# Substitutions in a minibinder against a Kribbella acetyltransferase

The starting design is a 77-residue minibinder that sets a short strand and two helices against a GNAT family N-acetyltransferase from Kribbella. All structures and binding outcomes here are computed, not measured.

Target sequence: MHDGSPVGLIGYVDERPAAWCAVAPRTEYYAIVHSRALPIDEPDDESIWAINCLFVKSGYRGRGTTLPMVEAAVEYARGSGARMVEAYPVKAMPGDPGRGVLSTFLAAGFTVYGEERTTAKRNVVVRRSL

Starting design: SFSIKSANANGKKKEDLKELLKDFVKEIKKTVSSEEAKKFIKEIKLILKQNGNDVSTLMKLFQKLKKMLNFGDDDDD

The predicted pose of the binder on its target:
């Protein structure tokens, strides 16, 4: 069955699993679409996909793996019919495990969205139109 | 070398995802209280016992782990 369940990408360094990125329609992520701290507009729009998790194992960080992971997630969403990809990185290093940092997403062509309405302490919304 | 593969196919990505999940749990234990970590680990073990450790279940556990770190802490504002 093809549904909107989270879809995962595994990054490998020298054939070892080193990174994980989760991407799915944003509507699958209940906590995101009901956030009070982030400016989540059009919460029912299934064409908006979200990168909800970006994790790199300790020992593999700082090797430039997160940018290719984000780009692969965007291309997966594009191939699935998304018109936009959203993410919620931390603003500065060091980030949380599982979120990624803003600079990676900016390098991947995302832009900050709704910062004036953001009350989250460490995170912002970024978007990339497809 | 670096390569990227989808985990949504049936089969062989299960062990790789389990390895990543173990490391993610280690990171969470560094950022939450000992009591929260114990409660959380018990919940993970129960989910795995009841549902097995197939790729779908492991992906759902990643989402649950991420929620503990990212949105539960930030929603007070």
């Amino acid at each position: 069955m093809h549904d909107g369940s989270p879809v995962g990408l595994i990054g490998y360094v020298d054939e070892r699993p080193a990174a994980w990125c989760a991407v799915a329609p944003r509507t699958e992520y209940y906590a995101i679409v009901h956030s009070r701290a982030l400016p989540i507009d059009e919460p029912d729009d299934e064409s908006i996909w979200a990168i909800n998790c970006l994790f790199v194992k300790s020992g593999y960080r700082g090797r430039g793996t997160t940018l290719p992971m984000v780009e692969a997630a965007v291309e997966y969403a594009r191939g699935s019919g998304a018109r936009m990809v959203e993410a919620y990185p931390v603003k500065a290093m060091p980030g949380d495990p599982g979120r990624g940092v803003l600079s990676t997403f900016l390098a991947a062509g995302f832009t900050v969205y709704g910062e004036e309405r953001t009350t989250a302490k460490r995170n912002v919304v970024v978007r990339r139109s497809l | 070398s670096f390569s990227i593969k989808s985990a949504n196919a049936n089969g062989k990505k299960k062990e790789d995802l389990k390895e990543l999940l173990k490391d993610f749990v280690k990171e969470i234990k560094k950022t939450v209280s000992s009591e929260e970590a114990k409660k959380f680990i018990k919940e993970i073990k129960l989910i795995l016992k009841q549902n097995g450790n197939d790729v779908s279940t492991l992906m759902k556990l990643f989402q649950k782990l991420k929620k503990m770190l990212n949105f539960g802490d930030d929603d007070d504002d």

The binder's strand pairs through backbone hydrogen bonds with the target's stretch from Gly8 to Asp14, placing binder Phe2 and Ile4 against target Pro68 and Met69. From the first helix, binder Leu20 lies among target Ile10, Pro17, Ala18 and Ala19, and Phe24 meets target Phe55. Binder Glu19 and Asp23 form salt bridges with target Lys57, and Glu27 with target Arg61. The third helix brings binder Met59 and Phe62 to target Trp20, and Lys66 to target Asn52 and Arg99.

## 1. Ala7Ser, Asp23Glu, Glu27Lys

The predicted binding of the Ala7Ser, Asp23Glu and Glu27Lys variant is far weaker than that of the starting design. No reliable pose emerges, so new contacts cannot be read. Binder Glu27 had paired with target Arg61, and lysine would put like charges there. That is a plausible cause, but the other substitutions may contribute.

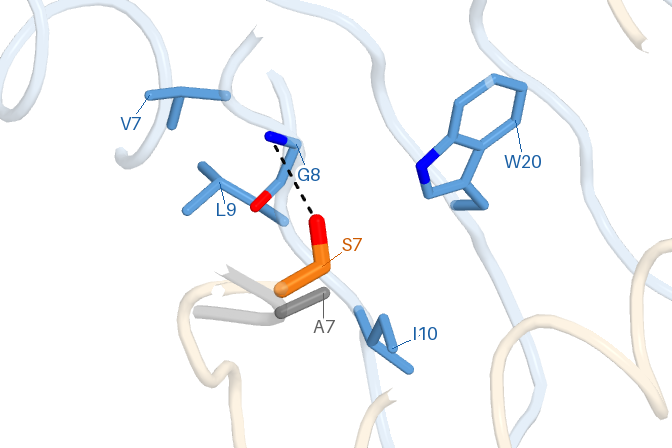
Ala7Ser near target Gly8, Ile10 and Trp20, with the old side chain gray, the new one orange and target residues blue. Throughout, dashed lines are the polar contacts of just the one model drawn; some don't hold up in repeat predictions, and the text doesn't count them.

## 2. Ser1Asn, Ser56Lys, Phe71Asn

The binder with Ser1Asn, Ser56Lys and Phe71Asn roughly matches the starting design in predicted binding. Binder Asn1 keeps the hydrogen bonds to target Asp14, which rely on the binder's backbone. Position 56 stays out of contact, and binder Phe71 had only grazed target Arg99. The starting design is retained.

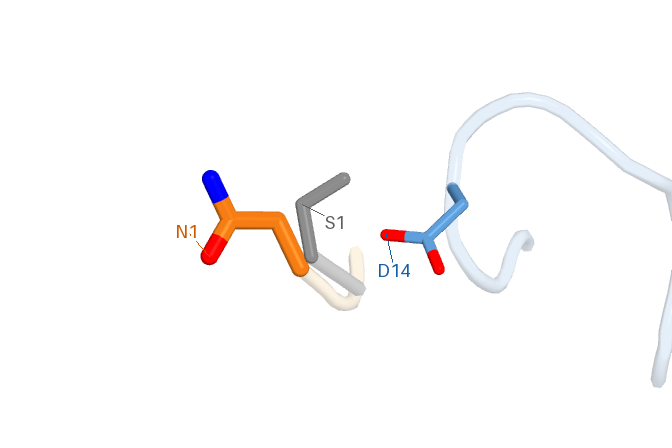
Ser1Asn beside target Asp14.

## 3. Asp23Ser, Thr31Lys, Lys66Ala

Together, Asp23Ser, Thr31Lys and Lys66Ala are predicted to be beneficial, and all are carried forward. Binder Ala66 gives up lysine's hydrogen bonds to target Asn52 but still touches Cys53, and it removes a positive charge from beside target Arg99. Relief of that repulsion may outweigh the lost bonds. Binder Ser23 stays against target Phe55 and Lys57 without the salt bridge, Lys31 reaches target Pro97, and Asp73 gains a salt bridge with target Arg122.

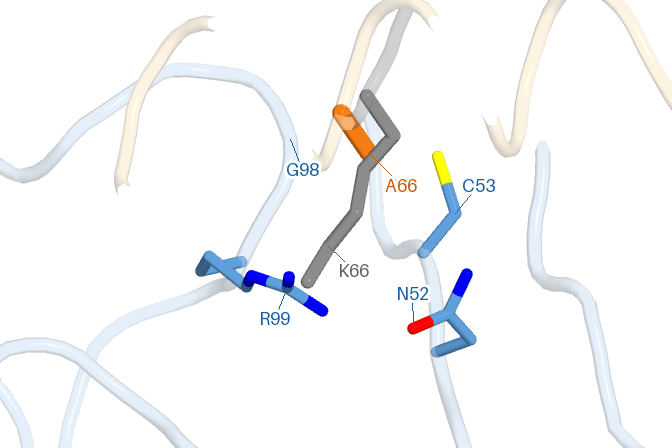
Lys66Ala among target Asn52, Cys53 and Arg99.

## 4. Phe24Asp, Glu27Val, Asp74Phe

Carrying Phe24Asp, Glu27Val and Asp74Phe, the binder is predicted to bind far worse than the best design so far. Binder Phe24 had covered target Cys53, Phe55, Pro97 and Gly98. Aspartate instead bonds to target Ser58 and takes over the Arg61 salt bridge that Val27 cannot make. Binder Phe74 finds target Ile32, Leu38 and Arg99, but these gains apparently do not repay the lost nonpolar cover around Phe55.

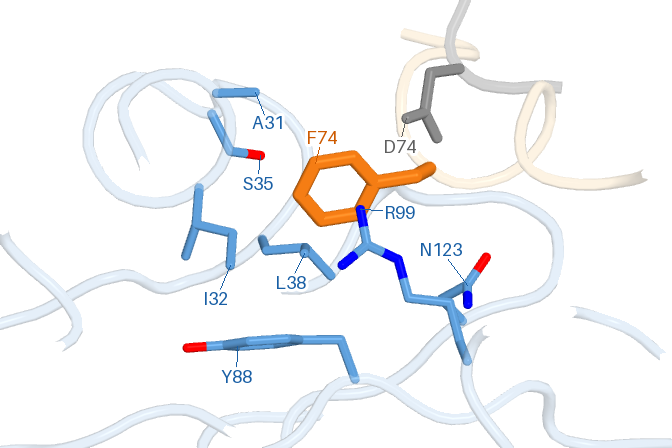
Asp74Phe near target Ile32, Leu38 and Arg99, with the old binder laid onto the new pose.

## 5. Lys5Met, Ala7Tyr, Asp73Tyr

With Lys5Met, Ala7Tyr and Asp73Tyr, modelled binding is weaker than that of the best design so far. Binder Met5 preserves the strand pairing, while Tyr7 lacks alanine's contact with target Trp20. Binder Tyr73 trades the salt bridge to target Arg122 for a site among Ile51, Leu54, Tyr88 and Phe105. The pose shifts and binder Glu27 and Leu69 leave target Pro97, suggesting that the new site comes at the expense of the existing fit.

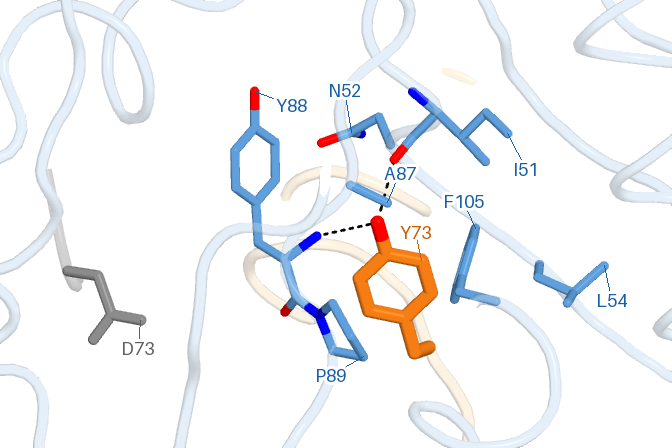
Asp73Tyr among target Ile51, Tyr88 and Phe105, with the old binder laid onto the new pose.

## 6. Leu20Phe, Ala66Gly, Asp76Gly

The binder with Leu20Phe, Ala66Gly and Asp76Gly is expected to underperform the best design so far. Binder Phe20 keeps leucine's partners and adds target Trp20 and Phe55, so its contacts do not explain the decline. Binder Gly66 loses target Cys53, and glycine may also loosen the helix. Gly76 gives up only marginal contacts with target Thr119 and Lys121.

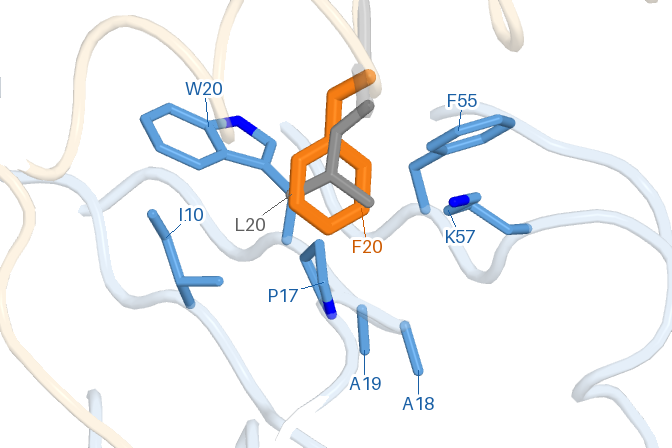
Leu20Phe against target Ile10, Pro17, Trp20 and Phe55.

## 7. Leu20Thr, Lys67Val, Phe71Tyr

The combination of Leu20Thr, Lys67Val and Phe71Tyr is computed to be strongly detrimental. Binder Leu20 had filled the surface between target Ile10 and Lys57, whereas the shorter, polar threonine only skims Pro17, Trp20 and Phe55. This poor filling probably matters. Binder Val67 also loses target Ala31, Tyr71 merely brushes target Arg122, and Asp73 loses its salt bridge to that arginine.

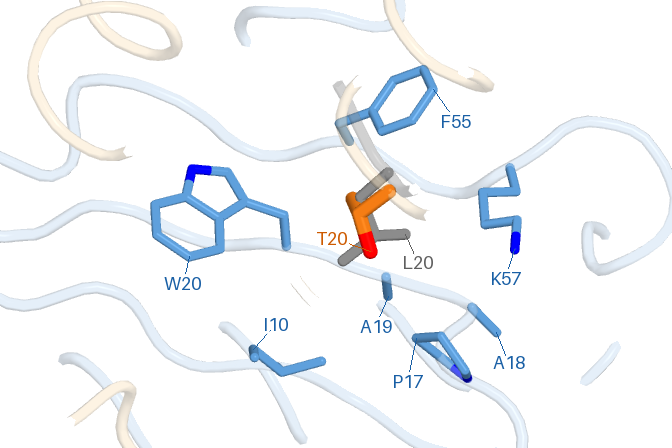
Leu20Thr near target Ile10, Pro17 and Lys57.

## 8. Phe2Tyr, Ala7Ser, Phe24Tyr

Carrying Phe2Tyr, Ala7Ser and Phe24Tyr, the binder is predicted to bind worse than the best design so far. Each substitution adds a hydroxyl. Binder Tyr2 bonds to the backbone of target Thr65 but loses Met69, and Ser7 bonds to target Gly8 but loses Ile10 and Trp20. Binder Tyr24 keeps the same partners. The new hydrogen bonds seem a poor exchange for nonpolar contact.

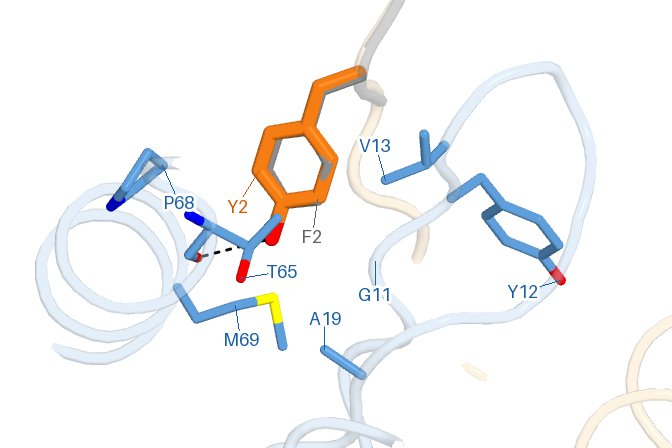
Phe2Tyr among target Val13, Thr65, Pro68 and Met69.

## 9. Phe2Arg, Phe62His, Asp74Tyr

The predicted binding of the Phe2Arg, Phe62His and Asp74Tyr variant is far weaker than that of the best design so far. Binder Arg2 abandons the largely nonpolar site of Phe2, the pose shifts, and the strand loses its pairing with target Tyr12 and Asp14. Binder His62 retains target Trp20 but not Phe55. Tyr74 gains target Ala31, Ile32, Leu38 and Arg99, apparently too little to offset the detached strand end.

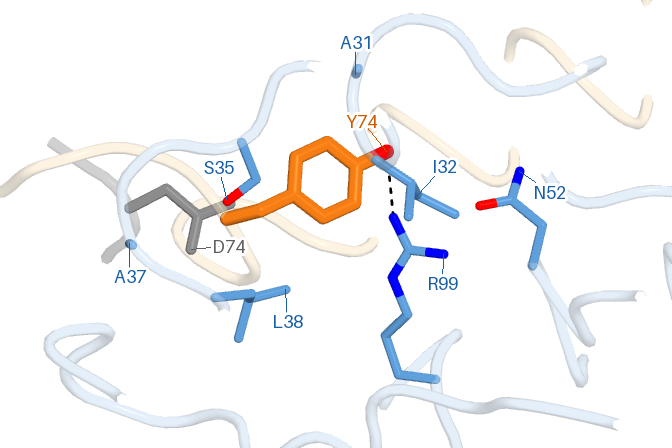
Asp74Tyr near target Ala31, Ile32, Leu38 and Arg99.

## 10. Phe2Val, Ala7Lys, Asp74Trp

The binder with Phe2Val, Ala7Lys and Asp74Trp falls behind the best design so far in predicted binding. Binder Val2 reaches target Gly11, Pro68 and Met69 but misses Tyr12, Val13 and Thr65. Binder Lys7 exchanges its pairing with target Gly8 for a bond to Pro6, and Ser1 releases target Asp14, so the strand appears to fray at both ends. Binder Trp74 hardly reaches target Ala31.

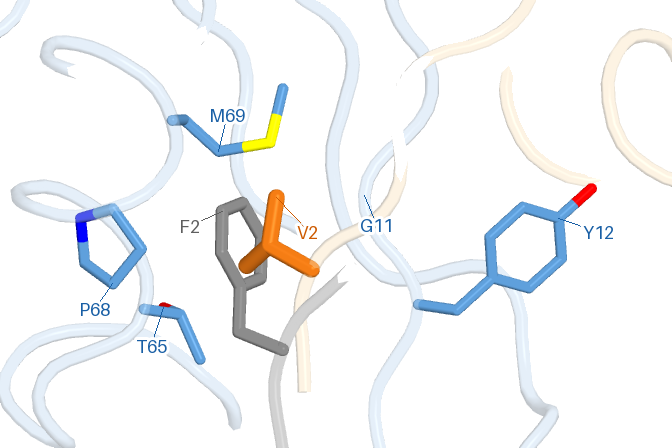
Phe2Val near target Gly11, Pro68 and Met69, with the old binder laid onto the new pose.

## 11. Phe2Thr, Ser3Tyr, Leu20Val

Phe2Thr, Ser3Tyr and Leu20Val are together predicted to be detrimental. Binder Thr2 loses target Pro68 and Met69, while Val20 gains target Phe55 but loses Ile10, Ala18 and Lys57. Binder Tyr3 keeps its pairing with target Tyr12 and adds a hydrogen bond to Glu15. Shrinking two well-seated nonpolar side chains probably costs more than this returns.

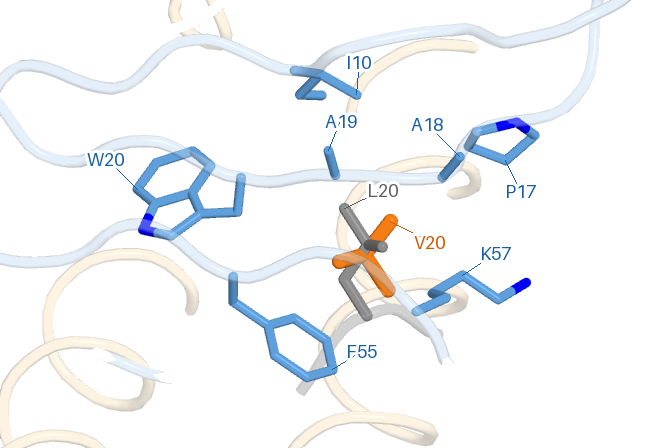
Leu20Val near target Pro17, Ala19 and Phe55.

## 12. Leu20Trp, Phe24Trp, Phe62Arg

Carrying Leu20Trp, Phe24Trp and Phe62Arg, the binder is expected to bind far worse than the best design so far. The complex has no dependable pose. The original residues lined the target surface from Ile10 to Phe55, so crowding by the tryptophans and burial of a charge are both possible, unconfirmed causes.

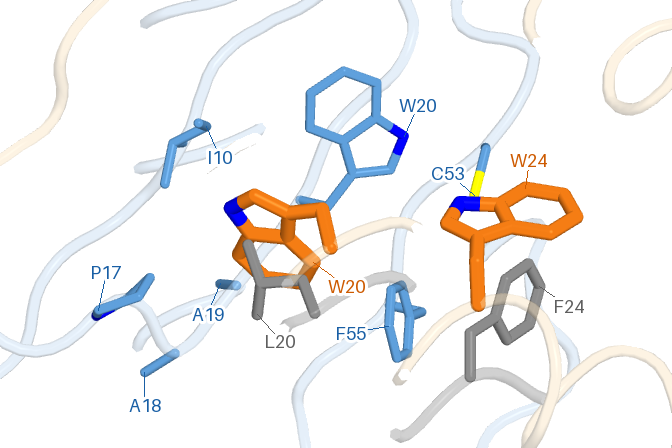
Leu20Trp and Phe24Trp near target Pro17, Trp20 and Phe55.

## 13. Lys13Arg, Glu19Ser, Lys67Tyr

With Lys13Arg, Glu19Ser and Lys67Tyr, modelled binding is stronger than that of the best design so far, and all are carried forward. Binder Tyr67 extends lysine's contact with target Ala31 to Ile32, a nonpolar neighbour suited to a ring. Binder Phe62 gains target Cys53, and Phe71 gains target Leu38. Binder Arg13 makes only light contact, and the salt bridges from Glu19 to target Lys57 and Asp73 to target Arg122 disappear. Better packing along the third helix may therefore explain the gain.

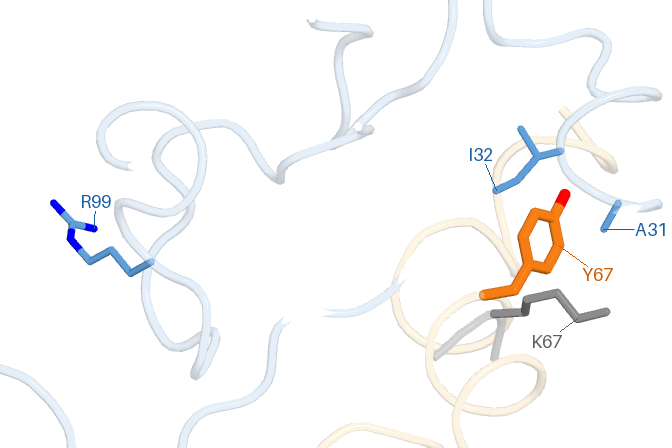
Lys67Tyr beside target Ala31, Ile32 and Arg99.

## 14. Ser3Ala, Leu17His, Phe71Leu

The binder with Ser3Ala, Leu17His and Phe71Leu is predicted to underperform the best design so far by a wide margin. Binder Ala3 keeps its pairing with target Tyr12. His17 hydrogen-bonds to target Trp20, but puts a polar ring where leucine sat, and binder Ala7 loses Trp20 while Phe62 loses target Phe55. Binder Phe71, marginal in the starting design, now lies against target Leu38, Tyr88 and Asn123, and leucine keeps none of them. Either disturbance could be responsible.

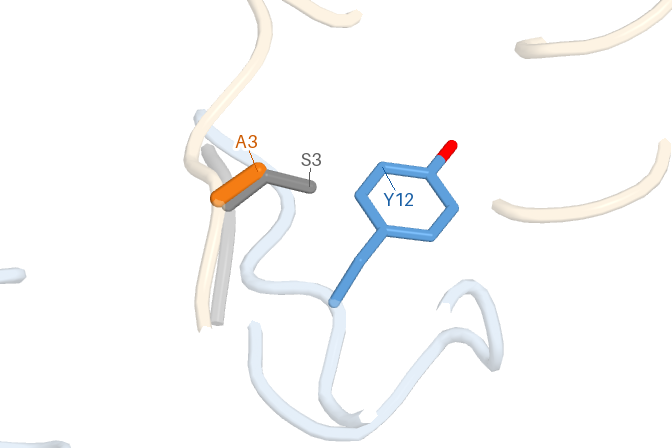
Ser3Ala beside target Tyr12.

## 15. Lys5Arg, Gln63Ser, Asn70Asp

The set of Lys5Arg, Gln63Ser and Asn70Asp is computed to be beneficial and is carried forward. Binder Asn70 had little contact, whereas Asp70 forms a salt bridge with target Arg99 and a backbone-mediated hydrogen bond with Arg122. An acid plausibly suits this basic region. Binder Ser63 exchanges contact with target Tyr29 for a hydrogen bond to Asn52. Arg5 keeps lysine's contacts, and binder Arg13 now bonds to target Tyr12.

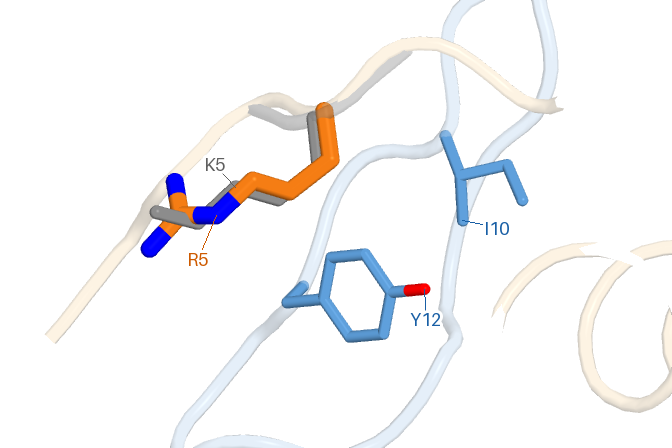
Lys5Arg alongside target Ile10 and Tyr12.

## 16. Phe2Ile, Ser3Ile, Leu20Ile

Carrying Phe2Ile, Ser3Ile and Leu20Ile, the binder is predicted to bind worse than the best design so far. Binder Ile2 keeps most of phenylalanine's partners but loses target Tyr12. Ile3 stays paired, yet binder Ser1 releases target Asp14. Binder Ile20 gains target Phe55 and loses Ile10 and Ala18, suggesting that shape matters as well as hydrophobicity.

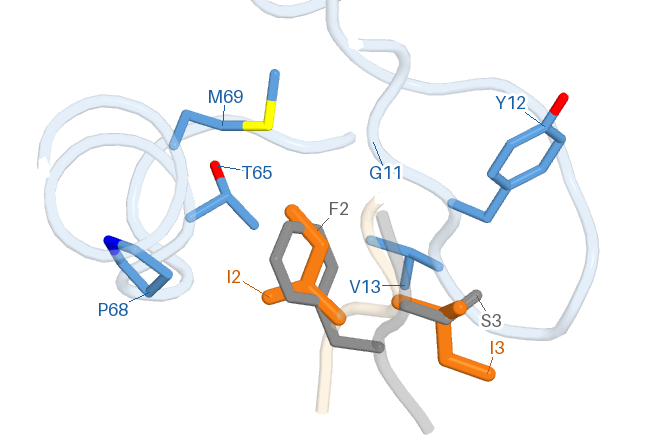
Phe2Ile and Ser3Ile near target Tyr12, Val13 and Met69.

## 17. Phe2Ile, Ser3Ile, Phe62Met

The predicted binding of the Phe2Ile, Ser3Ile and Phe62Met variant is far weaker than that of the best design so far. The strand changes as in variant 16, and binder Arg13 loses its bond to target Tyr12. Binder Met62 touches target Trp20 but no longer spans to Cys53 and Phe55. Since the two variants share their strand substitutions, Phe62Met appears costlier than Leu20Ile.

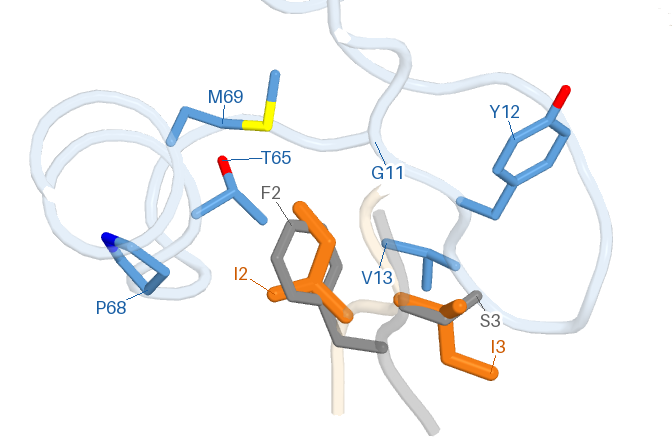
Phe2Ile and Ser3Ile near target Gly11, Thr65 and Pro68.

## The final design

The best design overall is variant 15, which also carries the substitutions of variants 3 and 13. Its modelled interface is confident, and its predicted binding is far stronger than that of the starting design.

Final design: SFSIRSANANGKRKEDLKSLLKSFVKEIKKKVSSEEAKKFIKEIKLILKQNGNDVSTLMKLFSKLAYMLDFGDDDDD

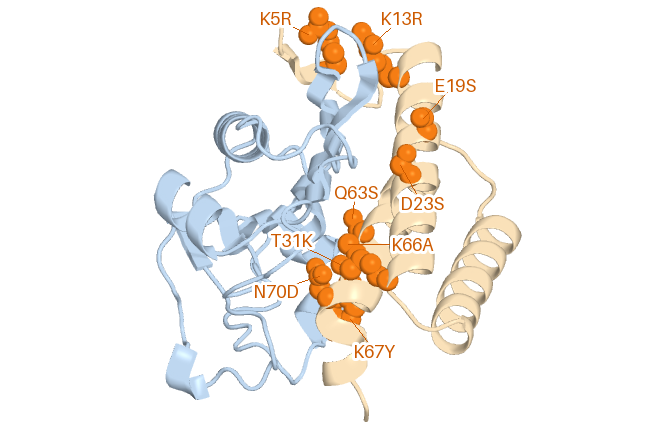
The final complex, with the target pale blue, the binder pale orange and side chains that differ from the start as orange spheres.

## What this target wants from a binder

No substitution was tested alone, so these preferences are inferred. The predictions favor a strand paired along target Gly8 to Asp14, with phenylalanine at binder position 2 and a small alanine at 7. They favor leucine at binder positions 17 and 20 and phenylalanine at 24 and 62, covering the target surface around Ile10, Trp20 and Phe55. Rings at binder positions 67 and 71 suit target Ile32 and Leu38.

Acids are favored at binder position 27, facing target Arg61, and at 70 and 73, facing target Arg99, Lys121 and Arg122. The salt bridges to target Lys57 appear dispensable. The predictions disfavor a positive charge at binder position 66, polar or reshaped residues in the nonpolar core, and aromatic replacements for binder Asp73 or Asp74, whose new contacts never came with better computed binding.